Side-chain swaps in an antibody Fv modelled against a DsbD N-terminal domain protein

The target was a thiol:disulfide interchange protein DsbD N-terminal domain-containing protein from an Acidobacteriota bacterium.

Target sequence, possibly one domain of the protein: MRPFAAALIVLAPAAAMAISDHFAVSAAYVPPAKPRAAASVAVTFIANDPDVKINQEPAPRLKLDPEQSVLVDRQAPPAPLKGDSAGEPKYLDPSLPVAFPVALNPKAPKGEQPVKGTVTYFYCSKREGWCKKGSSEVAFTVAVP

Starting heavy and light chains, each numbered sequentially: VH: QVQLQESGPGLVAPSQSLSITCTVSGFSLTEYKVNWVRQPPGKGLEWLGMIGEDGNTYYNSALKSRLSISKDNSKSQVFLKMNSLHTDDTARYYCAREDHDALDYWGQGTTLTVSS VL: DIVLTQSPASLSASVGETVTITCRASGNIGIRIAWYQQKQGKSPQLLVYYVKFLEDGVPSRFSGSGSGTQYSLKINSLQPDDFGSYYCQHFVTTEWTFGGGTKLEIK

A model of the two together, with the target as the first chain:
Amino acid sequence: MRPFAAALIVLAPAAAMAISDHFAVSAAYVPPAKPRAAASVAVTFIANDPDVKINQEPAPRLKLDPEQSVLVDRQAPPAPLKGDSAGEPKYLDPSLPVAFPVALNPKAPKGEQPVKGTVTYFYCSKREGWCKKGSSEVAFTVAVP
Amino acid sequence: QVQLQESGPGLVAPSQSLSITCTVSGFSLTEYKVNWVRQPPGKGLEWLGMIGEDGNTYYNSALKSRLSISKDNSKSQVFLKMNSLHTDDTARYYCAREDHDALDYWGQGTTLTVSS
Amino acid sequence: DIVLTQSPASLSASVGETVTITCRASGNIGIRIAWYQQKQGKSPQLLVYYVKFLEDGVPSRFSGSGSGTQYSLKINSLQPDDFGSYYCQHFVTTEWTFGGGTKLEIK
């Protein structure tokens, strides 16, 4: 397993990259490492501004295009929000992709299948003191065996 | 393109019933909750109640005995009914979409005057 | 029953000033607090939710903060368009509660 995201093909910086003022967002399908392991969609965030960081809470979410039938969403329900009890928000490590569990639809057509989705995430500027929600469109391909 | 628009009777006599319709567009009532809020002239906001995606309702406990909220998902309409009107019910009535435990889109509101 | 007390009830300030509006809860309320702006004759508009997150289109000179029972909305470098009424709001269990409002007027 390579030490960084297995998203070498993931950096096809598709339609989502040009939209965000603060982040470039890309996604790639990651097939199961073992026959019974879960598959995932690995999402990578690249900040345009080092002062802006993505919050662990609320956690990022992936919504697959409802018209696609290639992947089945396996994300757990959103965890209840706890808030910043010590006034210290926690942030994602930008060097690590966020993995969203999925499964192949048993009826998905074989071959290269395009899939689109939307990633929702929350982020703050430490210097400027504001926080916002981000929403980025992602597109990737799934090689269905 | 999310929009909400309230429509109601404008003027109603005391002891009568109010029926207000909220027509929504740009989102589905099966995916978002809708809330009702009123504002008496010159005063603050008062939450009335809400209807959820699954049709469950919750009401302001002080008004619960007089309120009924329902919806028709296929017509994109939410309905507020209030019985036994008093002159104190004179207010602007709003419907609003709920997202992230907040009201992110509001209608323009419709004024109800209760006068004998 | 949580009561939200906003202060001040009214505030006069000049364009370019920084103001802070507070919302105090009668009990510990976590993160489910939002702020709304209402300009004269208009519908309320969401500014901030979950204490600190700006709604889309809201200028970053607005910021929210707080925890426990004490919450604030800060407006840096007031603009002419910022004058109006501000409401905090909290959701606990199955009931929503608004604060009494703060009227922000031009000096």
């Amino acid at each position: 397993m390579r030490p960084f995201a297995a998203a070498l093909i993931v950096l096809a910086p598709a339609a989502a990259m040009a939209i965000s003022d603060h982040f470039a967002v890309s996604a790639a399908y990651v097939p199961p490492a073992k026959p019974r392991a879960a598959a995932s969609v690995a999402v990578t965030f690249i900040a345009n501004d080092p002062d802006v960081k993505i919050n662990q809470e609320p956690a990022p979410r992936l919504k697959l295009d409802p018209e696609q039938s290639v992947l089945v969403d396996r994300q757990a329900p959103p965890a209840p929000l706890k808030g910043d009890s010590a006034g210290e928000p926690k942030y994602l490590d930008p060097s690590l992709p966020v993995a969203f569990p999925v499964a192949l639809n048993p009826k998905a057509p074989k071959g290269e299948q395009p899939v689109k989705g939307t990633v929702t995430y929350f982020y703050c500027s430490k210097r400027e003191g504001w926080c916002k929600k981000g929403s980025s469109e992602v597109a990737f391909t799934v090689a269905v065996p | 393109q999310v929009q909400l628009q309230e429509s109601g009777p404008g003027l109603v006599a005391p002891s009568q019933s109010l029926s207000i319709t909220c027509t929504v567009s740009g989102f589905s009532l099966t995916e978002y909750k809708v809330n009702w809020v009123r504002q008496p002239p010159g005063k603050g906001l008062e939450w009335l109640g809400m209807i959820g995606e699954d049709g469950n309702t919750y009401y302001n406990s002080a008004l619960k005995s007089r309120l009924s909220i329902s919806k028709d998902n296929s017509k994109s309409q939410v309905f507020l009914k209030m019985n036994s009107l008093h002159t104190d019910d004179t207010a602007r009535y709003y419907c609003a979409r709920e997202d992230h435990d907040a009201l992110d889109y509001w209608g323009q509101g419709t004024t109800l005057t209760v006068s004998s | 029953d949580i009561v939200l007390t906003q202060s001040p009830a009214s505030l006069s300030a000049s364009v370019g000033e920084t103001v802070t509006i507070t919302c105090r809860a009668s009990g510990n309320i976590g993160i489910r607090i939002a702020w709304y702006q209402q300009k004269q004759g208009k519908s309320p508009q969401l500014l901030v939710y979950y204490v600190k997150f700006l709604e889309d289109g809201v200028p970053s000179r607005f910021s929210g903060s707080g925890s426990g029972t004490q919450y604030s909305l800060k407006i840096n470098s007031l603009q002419p368009d910022d004058f109006g009424s501000y409401y905090c709001q909290h959701f606990v269990t199955t009931e929503w509660t608004f604060g009494g409002g703060t009227k922000l007027e031009i000096k």

All structures and outcomes were computed, so each verdict is a prediction about the interface rather than a laboratory measurement.

The first variant paired light Lys52Arg with light Asp56Glu, both in CDR-L2, and predicted binding was flat. Lys52 had formed a salt bridge with target Asp84 and rested against target Cys131. Arginine kept the Cys131 contact but traded the bridge for hydrogen bonds to the backbone of target Ser85 and Ala86 and packing against Pro89. Light Asp56 had only grazed target Lys133, and glutamate found no lasting partner. Both swaps preserved charge, and the exchanged contacts may have roughly balanced. The starting sequence remained the working design.

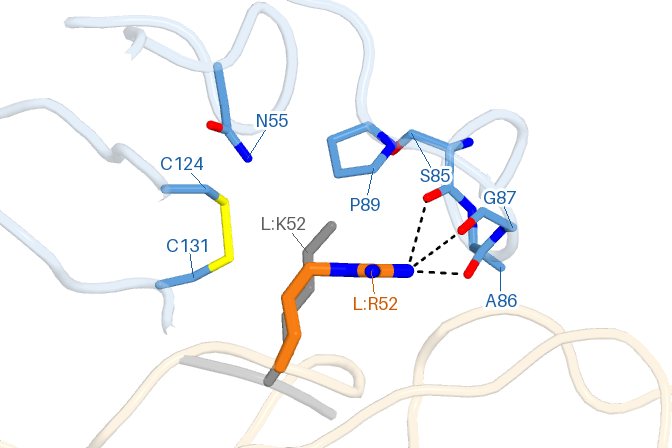
Light Lys52Arg near target Ser85, Ala86, Pro89 and Cys131, with the old side chain in gray, the new one in orange and target residues in blue. Throughout, dashed lines are the polar contacts of just the one model drawn; only those that persist from model to model count as bonds in the text.

After heavy Glu31Ser in CDR-H1 and heavy Asp99Arg in CDR-H3, the Fv was expected to bind far more loosely. Neither original residue had a steady contact, and the variant could not be placed reliably on the target, so contacts did not explain the loss. A positive charge at heavy 99 might have been unwelcome near target Lys133, but the effects of the swaps could not be separated. Both were dropped.

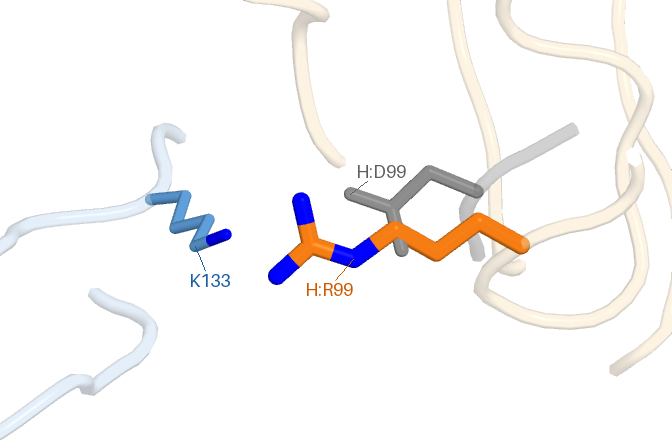
Heavy Asp99Arg and target Lys133.

With light Leu54Ile, predicted affinity was similar to that of the working design. Leucine had made a backbone-to-backbone hydrogen bond with target Cys131, a strand residue, and lain against target Lys132. Isoleucine preserved the bond, which does not involve the side chain, but lost the packing. Elsewhere, heavy Asp99 gained a salt bridge to target Lys133, possibly offsetting that loss. Leucine was retained.

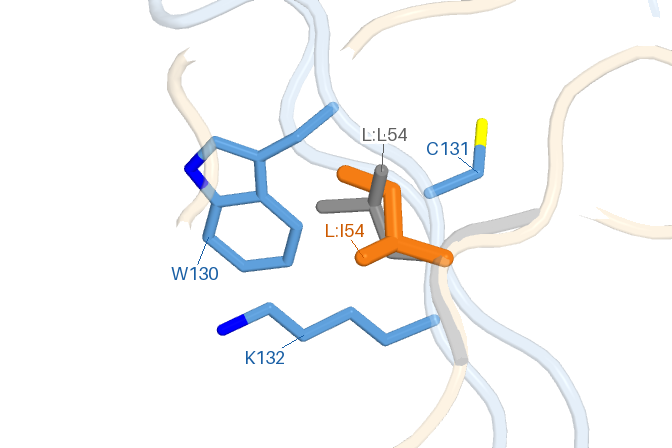
Light Leu54Ile beside target Trp130, Cys131 and Lys132.

For light Ile31Val in CDR-L1, predicted binding went down. Isoleucine had packed against target Leu81 and Gly83, whereas valine, one carbon smaller, only brushed target Glu57. The Fv shifted, gaining salt bridges from heavy Asp99 to target Arg61 and from light Arg32 to target Glu57. However, light Tyr50 left target Leu81, light Phe53 left target Pro58, and light Leu54 lost its backbone bond. The new charge pairs apparently did not compensate, and the swap was discarded.

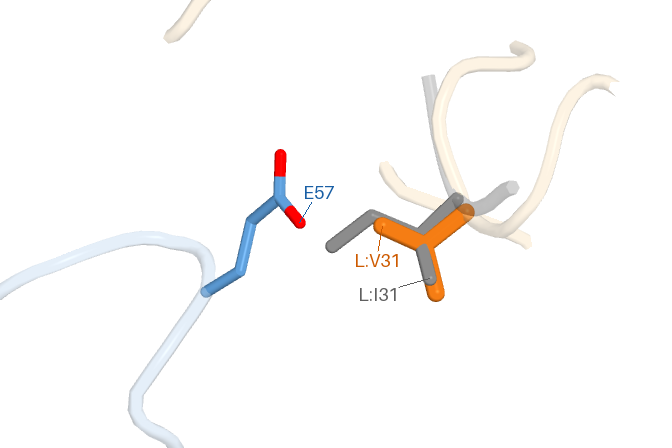
Light Ile31Val near target Glu57, with the old binder laid onto the new pose.

Following heavy Glu31Asp and heavy Asp99Leu, the modelled binding was much weaker. The replaced residues had no persistent contacts, and no dependable pose emerged to show what had changed. This variant and the earlier one at these positions both removed Asp99, suggesting that its negative charge suited the nearby target Lys133, although heavy 31 also changed each time. Neither swap was kept.

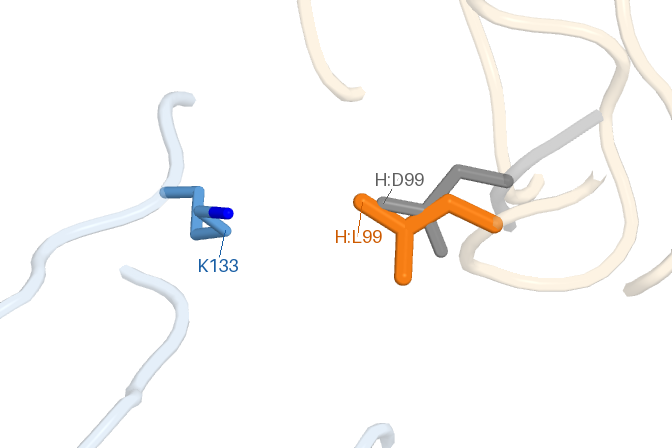
Heavy Asp99Leu and target Lys133.

Light Phe53Tyr gave far lower predicted affinity than the working design. The phenylalanine ring in CDR-L2 had sat against target Pro58, Phe122, Cys131 and Lys132, a largely nonpolar patch. Tyrosine added only a hydroxyl, yet the complex could no longer be modelled with confidence. The site may have lacked either room or a hydrogen-bonding partner for that group. Phenylalanine stayed.

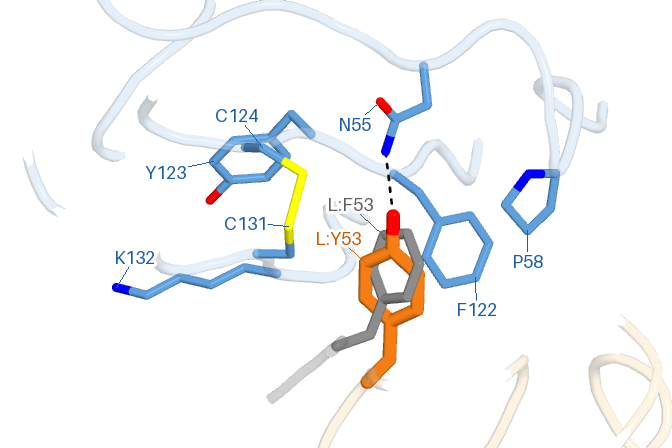
Light Phe53Tyr among target Pro58, Phe122, Cys124, Cys131 and Lys132.

With light Leu54Pro, predicted binding went up. Proline has no backbone NH to donate, and the hydrogen bond to target Cys131 and packing on target Lys132 gave way to a faint touch on Cys131. The gain therefore seemed to come from the accompanying shift in pose. Heavy His100 acquired a hydrogen bond to target Arg61 and packing against Thr120, while light Ile31 moved from target Leu81 and Gly83 to Glu57. This variant became the working design.

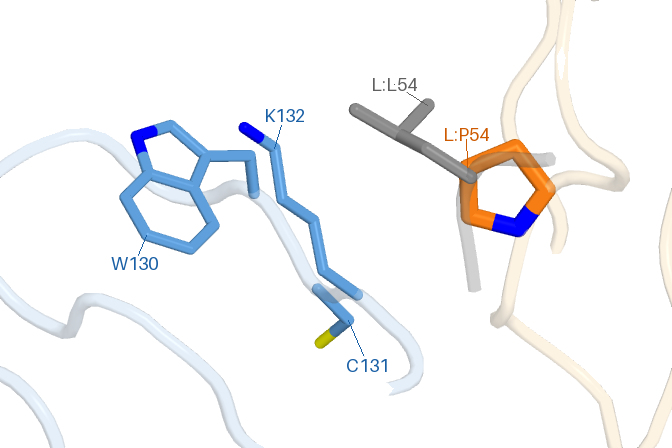
Light Leu54Pro beside target Trp130, Cys131 and Lys132.

After light Tyr50His and light Phe53Asn, the Fv was predicted to bind much less tightly. Tyr50 had covered target Pro58 and Phe122 and hydrogen-bonded to Arg61. Light Phe53 had shared the first two partners and also reached target Cys124, Cys131 and Lys132. The variant had no trustworthy pose. Smaller, more polar side chains probably covered this patch poorly, though neither swap could be blamed alone. Both were set aside.

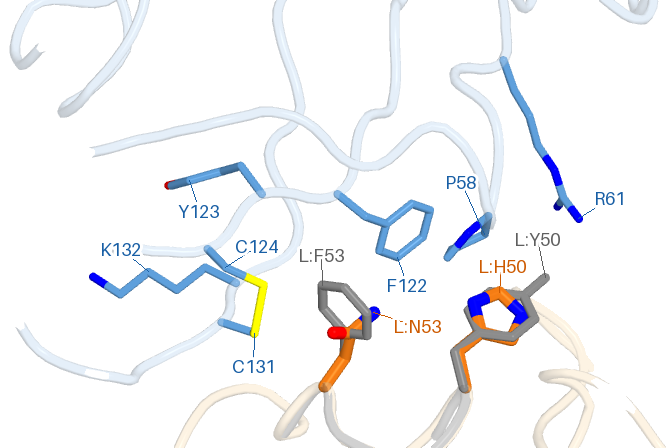
Light Tyr50His and Phe53Asn near target Pro58, Arg61, Phe122 and Cys131, with the variant laid onto the earlier design's pose.

Heavy Glu31Met together with the light framework swap Tyr49Gln gave higher predicted affinity. Heavy Glu31 had come to rest against target Lys63. Methionine kept that contact, added a hydrogen bond from its backbone to Lys63 and reached target Pro66, a suitable partner for a flexible nonpolar chain. Light Gln49 packed on target Phe122 as tyrosine had, and its amide also hydrogen-bonded to target Lys133. The pose shifted, bringing heavy Tyr32 onto target Lys63 and light Ile31 and Arg32 onto target Leu81, while heavy His100 lost its bond to target Arg61. Either swap could have driven the gain, and both entered the working design.

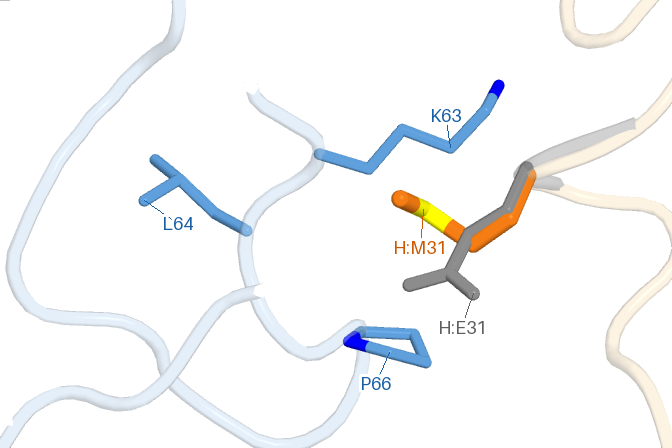
Heavy Glu31Met near target Lys63, Leu64 and Pro66, with the old binder laid onto the new pose.

For heavy Tyr32Gln combined with light Phe53Thr, computed binding was down. Heavy Tyr32 had lain against target Lys63, but glutamine held no regular contact. Light Thr53 still met target Phe122, Cys131 and Lys132 but no longer reached Cys124. A new salt bridge between heavy Glu53 and target Lys63 apparently fell short of replacing the two aromatic rings. The working design was unchanged.

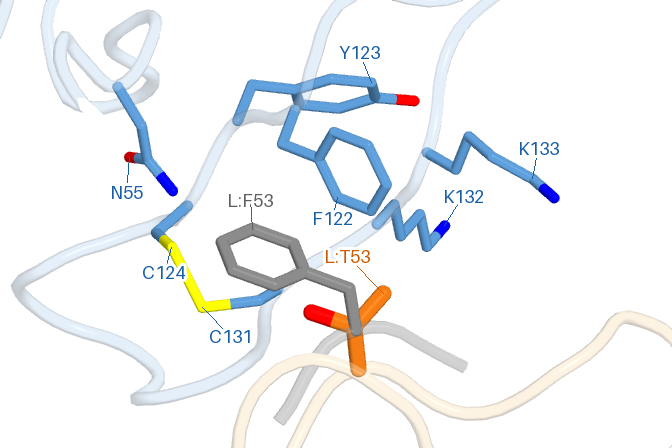
Light Phe53Thr among target Phe122, Cys124, Cys131 and Lys132.

After heavy Met31Asn and light Phe53Leu, far looser binding was expected. Asparagine preserved the contacts with target Lys63 and added a hydrogen bond to the backbone of target Leu64, but gave up Pro66. Leucine packed against target Pro58, Phe122 and Cys131 while losing Cys124 and Lys132. Light Gln49 also lost its bond to target Lys133, although heavy Asp104 gained a salt bridge there. Reduced nonpolar coverage at either site may have contributed, and the pair was dropped.

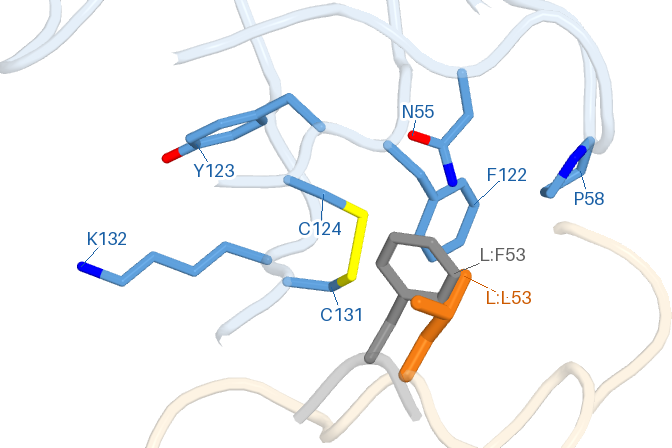
Light Phe53Leu among target Pro58, Phe122, Cys124, Cys131 and Lys132.

Heavy Tyr32Gln alone gave lower predicted affinity than the working design. Glutamine now hydrogen-bonded to target Lys63 in place of the tyrosine's packing. A ring against the lysine's hydrocarbon stem seemed to be worth more than a polar bond that must compete with water. This swap could thus have accounted for some or all of the earlier loss alongside light Phe53Thr. Tyrosine was retained.

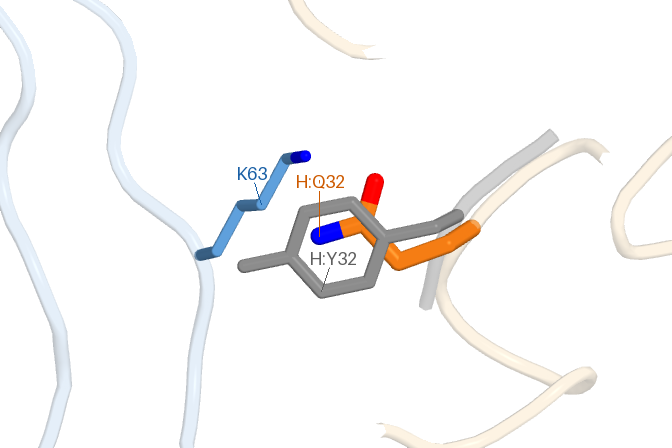
Heavy Tyr32Gln and target Lys63.

With light Ile31Tyr and light Lys52Val, predicted binding fell. Isoleucine had touched target Glu57, Pro58 and Leu81. Tyrosine packed against and hydrogen-bonded to Glu57 but left the two nonpolar partners. Valine maintained the lysine's contact with target Cys131, while light Gln49 lost its bond to target Lys133. The missing packing offered a plausible explanation, but neither swap was isolated and neither was kept.

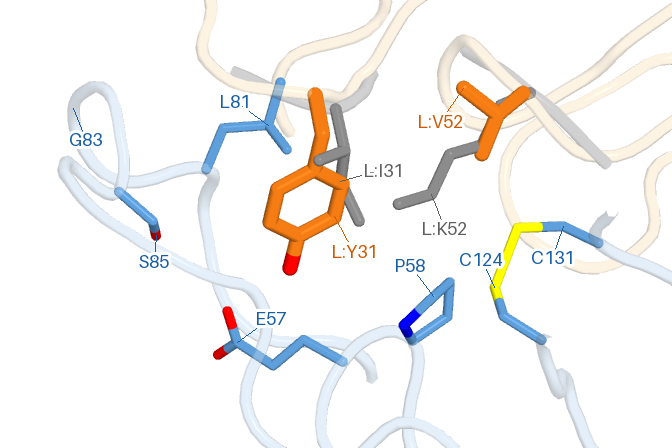
Light Ile31Tyr and Lys52Val near target Glu57, Pro58, Leu81 and Cys131.

After light Ile31Met and light Pro54Leu, the Fv was predicted to bind more tightly. Methionine kept only target Pro58 of the isoleucine's partners. Where proline had just skimmed target Cys131, the restored leucine formed backbone-to-backbone hydrogen bonds with both Cys131 and Lys133 and packed against Lys132. Light Ser60 also regained contact with target Trp130. The contacts pointed toward the pairing with this strand, though the methionine's share was unknown. Since proline had helped earlier, the preference at light 54 may have depended on the pose and the other swaps. Both changes were carried forward.

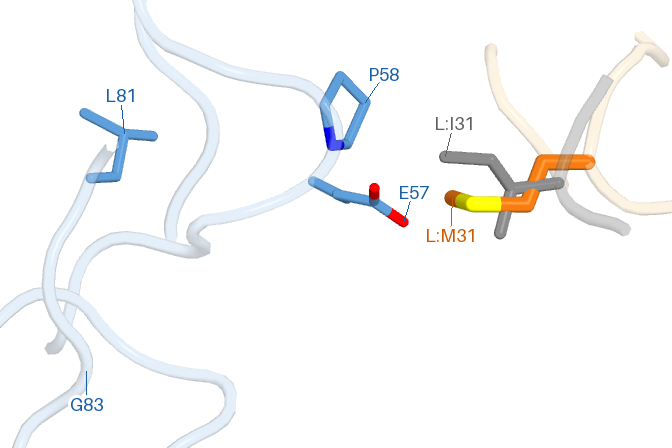
Light Ile31Met near target Glu57, Pro58, Leu81 and Gly83.

That variant was the best overall, with a confidently modelled interface and predicted binding far above that of the start. It differed by heavy Glu31Met, light Ile31Met and light Tyr49Gln.

Final sequences: VH: QVQLQESGPGLVAPSQSLSITCTVSGFSLTMYKVNWVRQPPGKGLEWLGMIGEDGNTYYNSALKSRLSISKDNSKSQVFLKMNSLHTDDTARYYCAREDHDALDYWGQGTTLTVSS VL: DIVLTQSPASLSASVGETVTITCRASGNIGMRIAWYQQKQGKSPQLLVQYVKFLEDGVPSRFSGSGSGTQYSLKINSLQPDDFGSYYCQHFVTTEWTFGGGTKLEIK

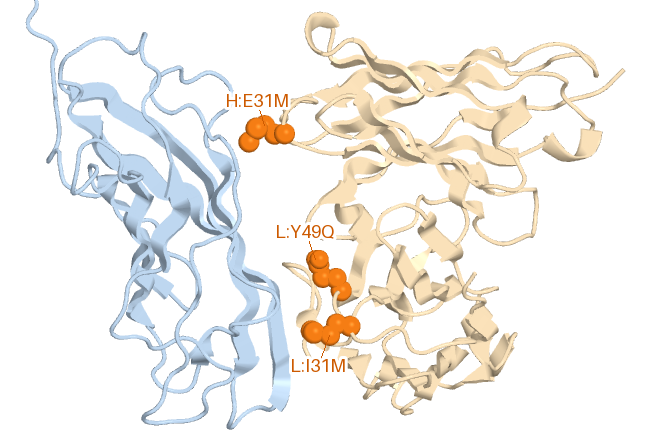
The final complex, with the target in pale blue, the binder in pale orange and side chains that differ from the start as orange spheres.

Overall, the predictions favored aromatic coverage of the target patch around Pro58, Phe122 and Cys131, supplied by light Phe53 and Tyr50, with heavy His100 alongside on target Arg61, Thr120 and Phe122. In the final pose, target Cys131 and Lys133 paired with the backbone of light Leu54. The side chain of target Lys133 suited polar or acidic partners, namely light Gln49, light Glu55 and heavy Asp99. Around target Lys63 and Pro66, the favored combination was a long nonpolar side chain at heavy 31 and an aromatic ring at heavy 32, while light Met31 provided nonpolar contact with target Pro58.

The predictions argued against a hydroxyl on the light Phe53 ring, valine at light 31 and glutamine at heavy 32. Smaller residues at light 53 and removal of heavy Asp99 were also disfavored, although only tested alongside other swaps. Extra hydrogen bonds and salt bridges generally did not make up for lost packing in these models.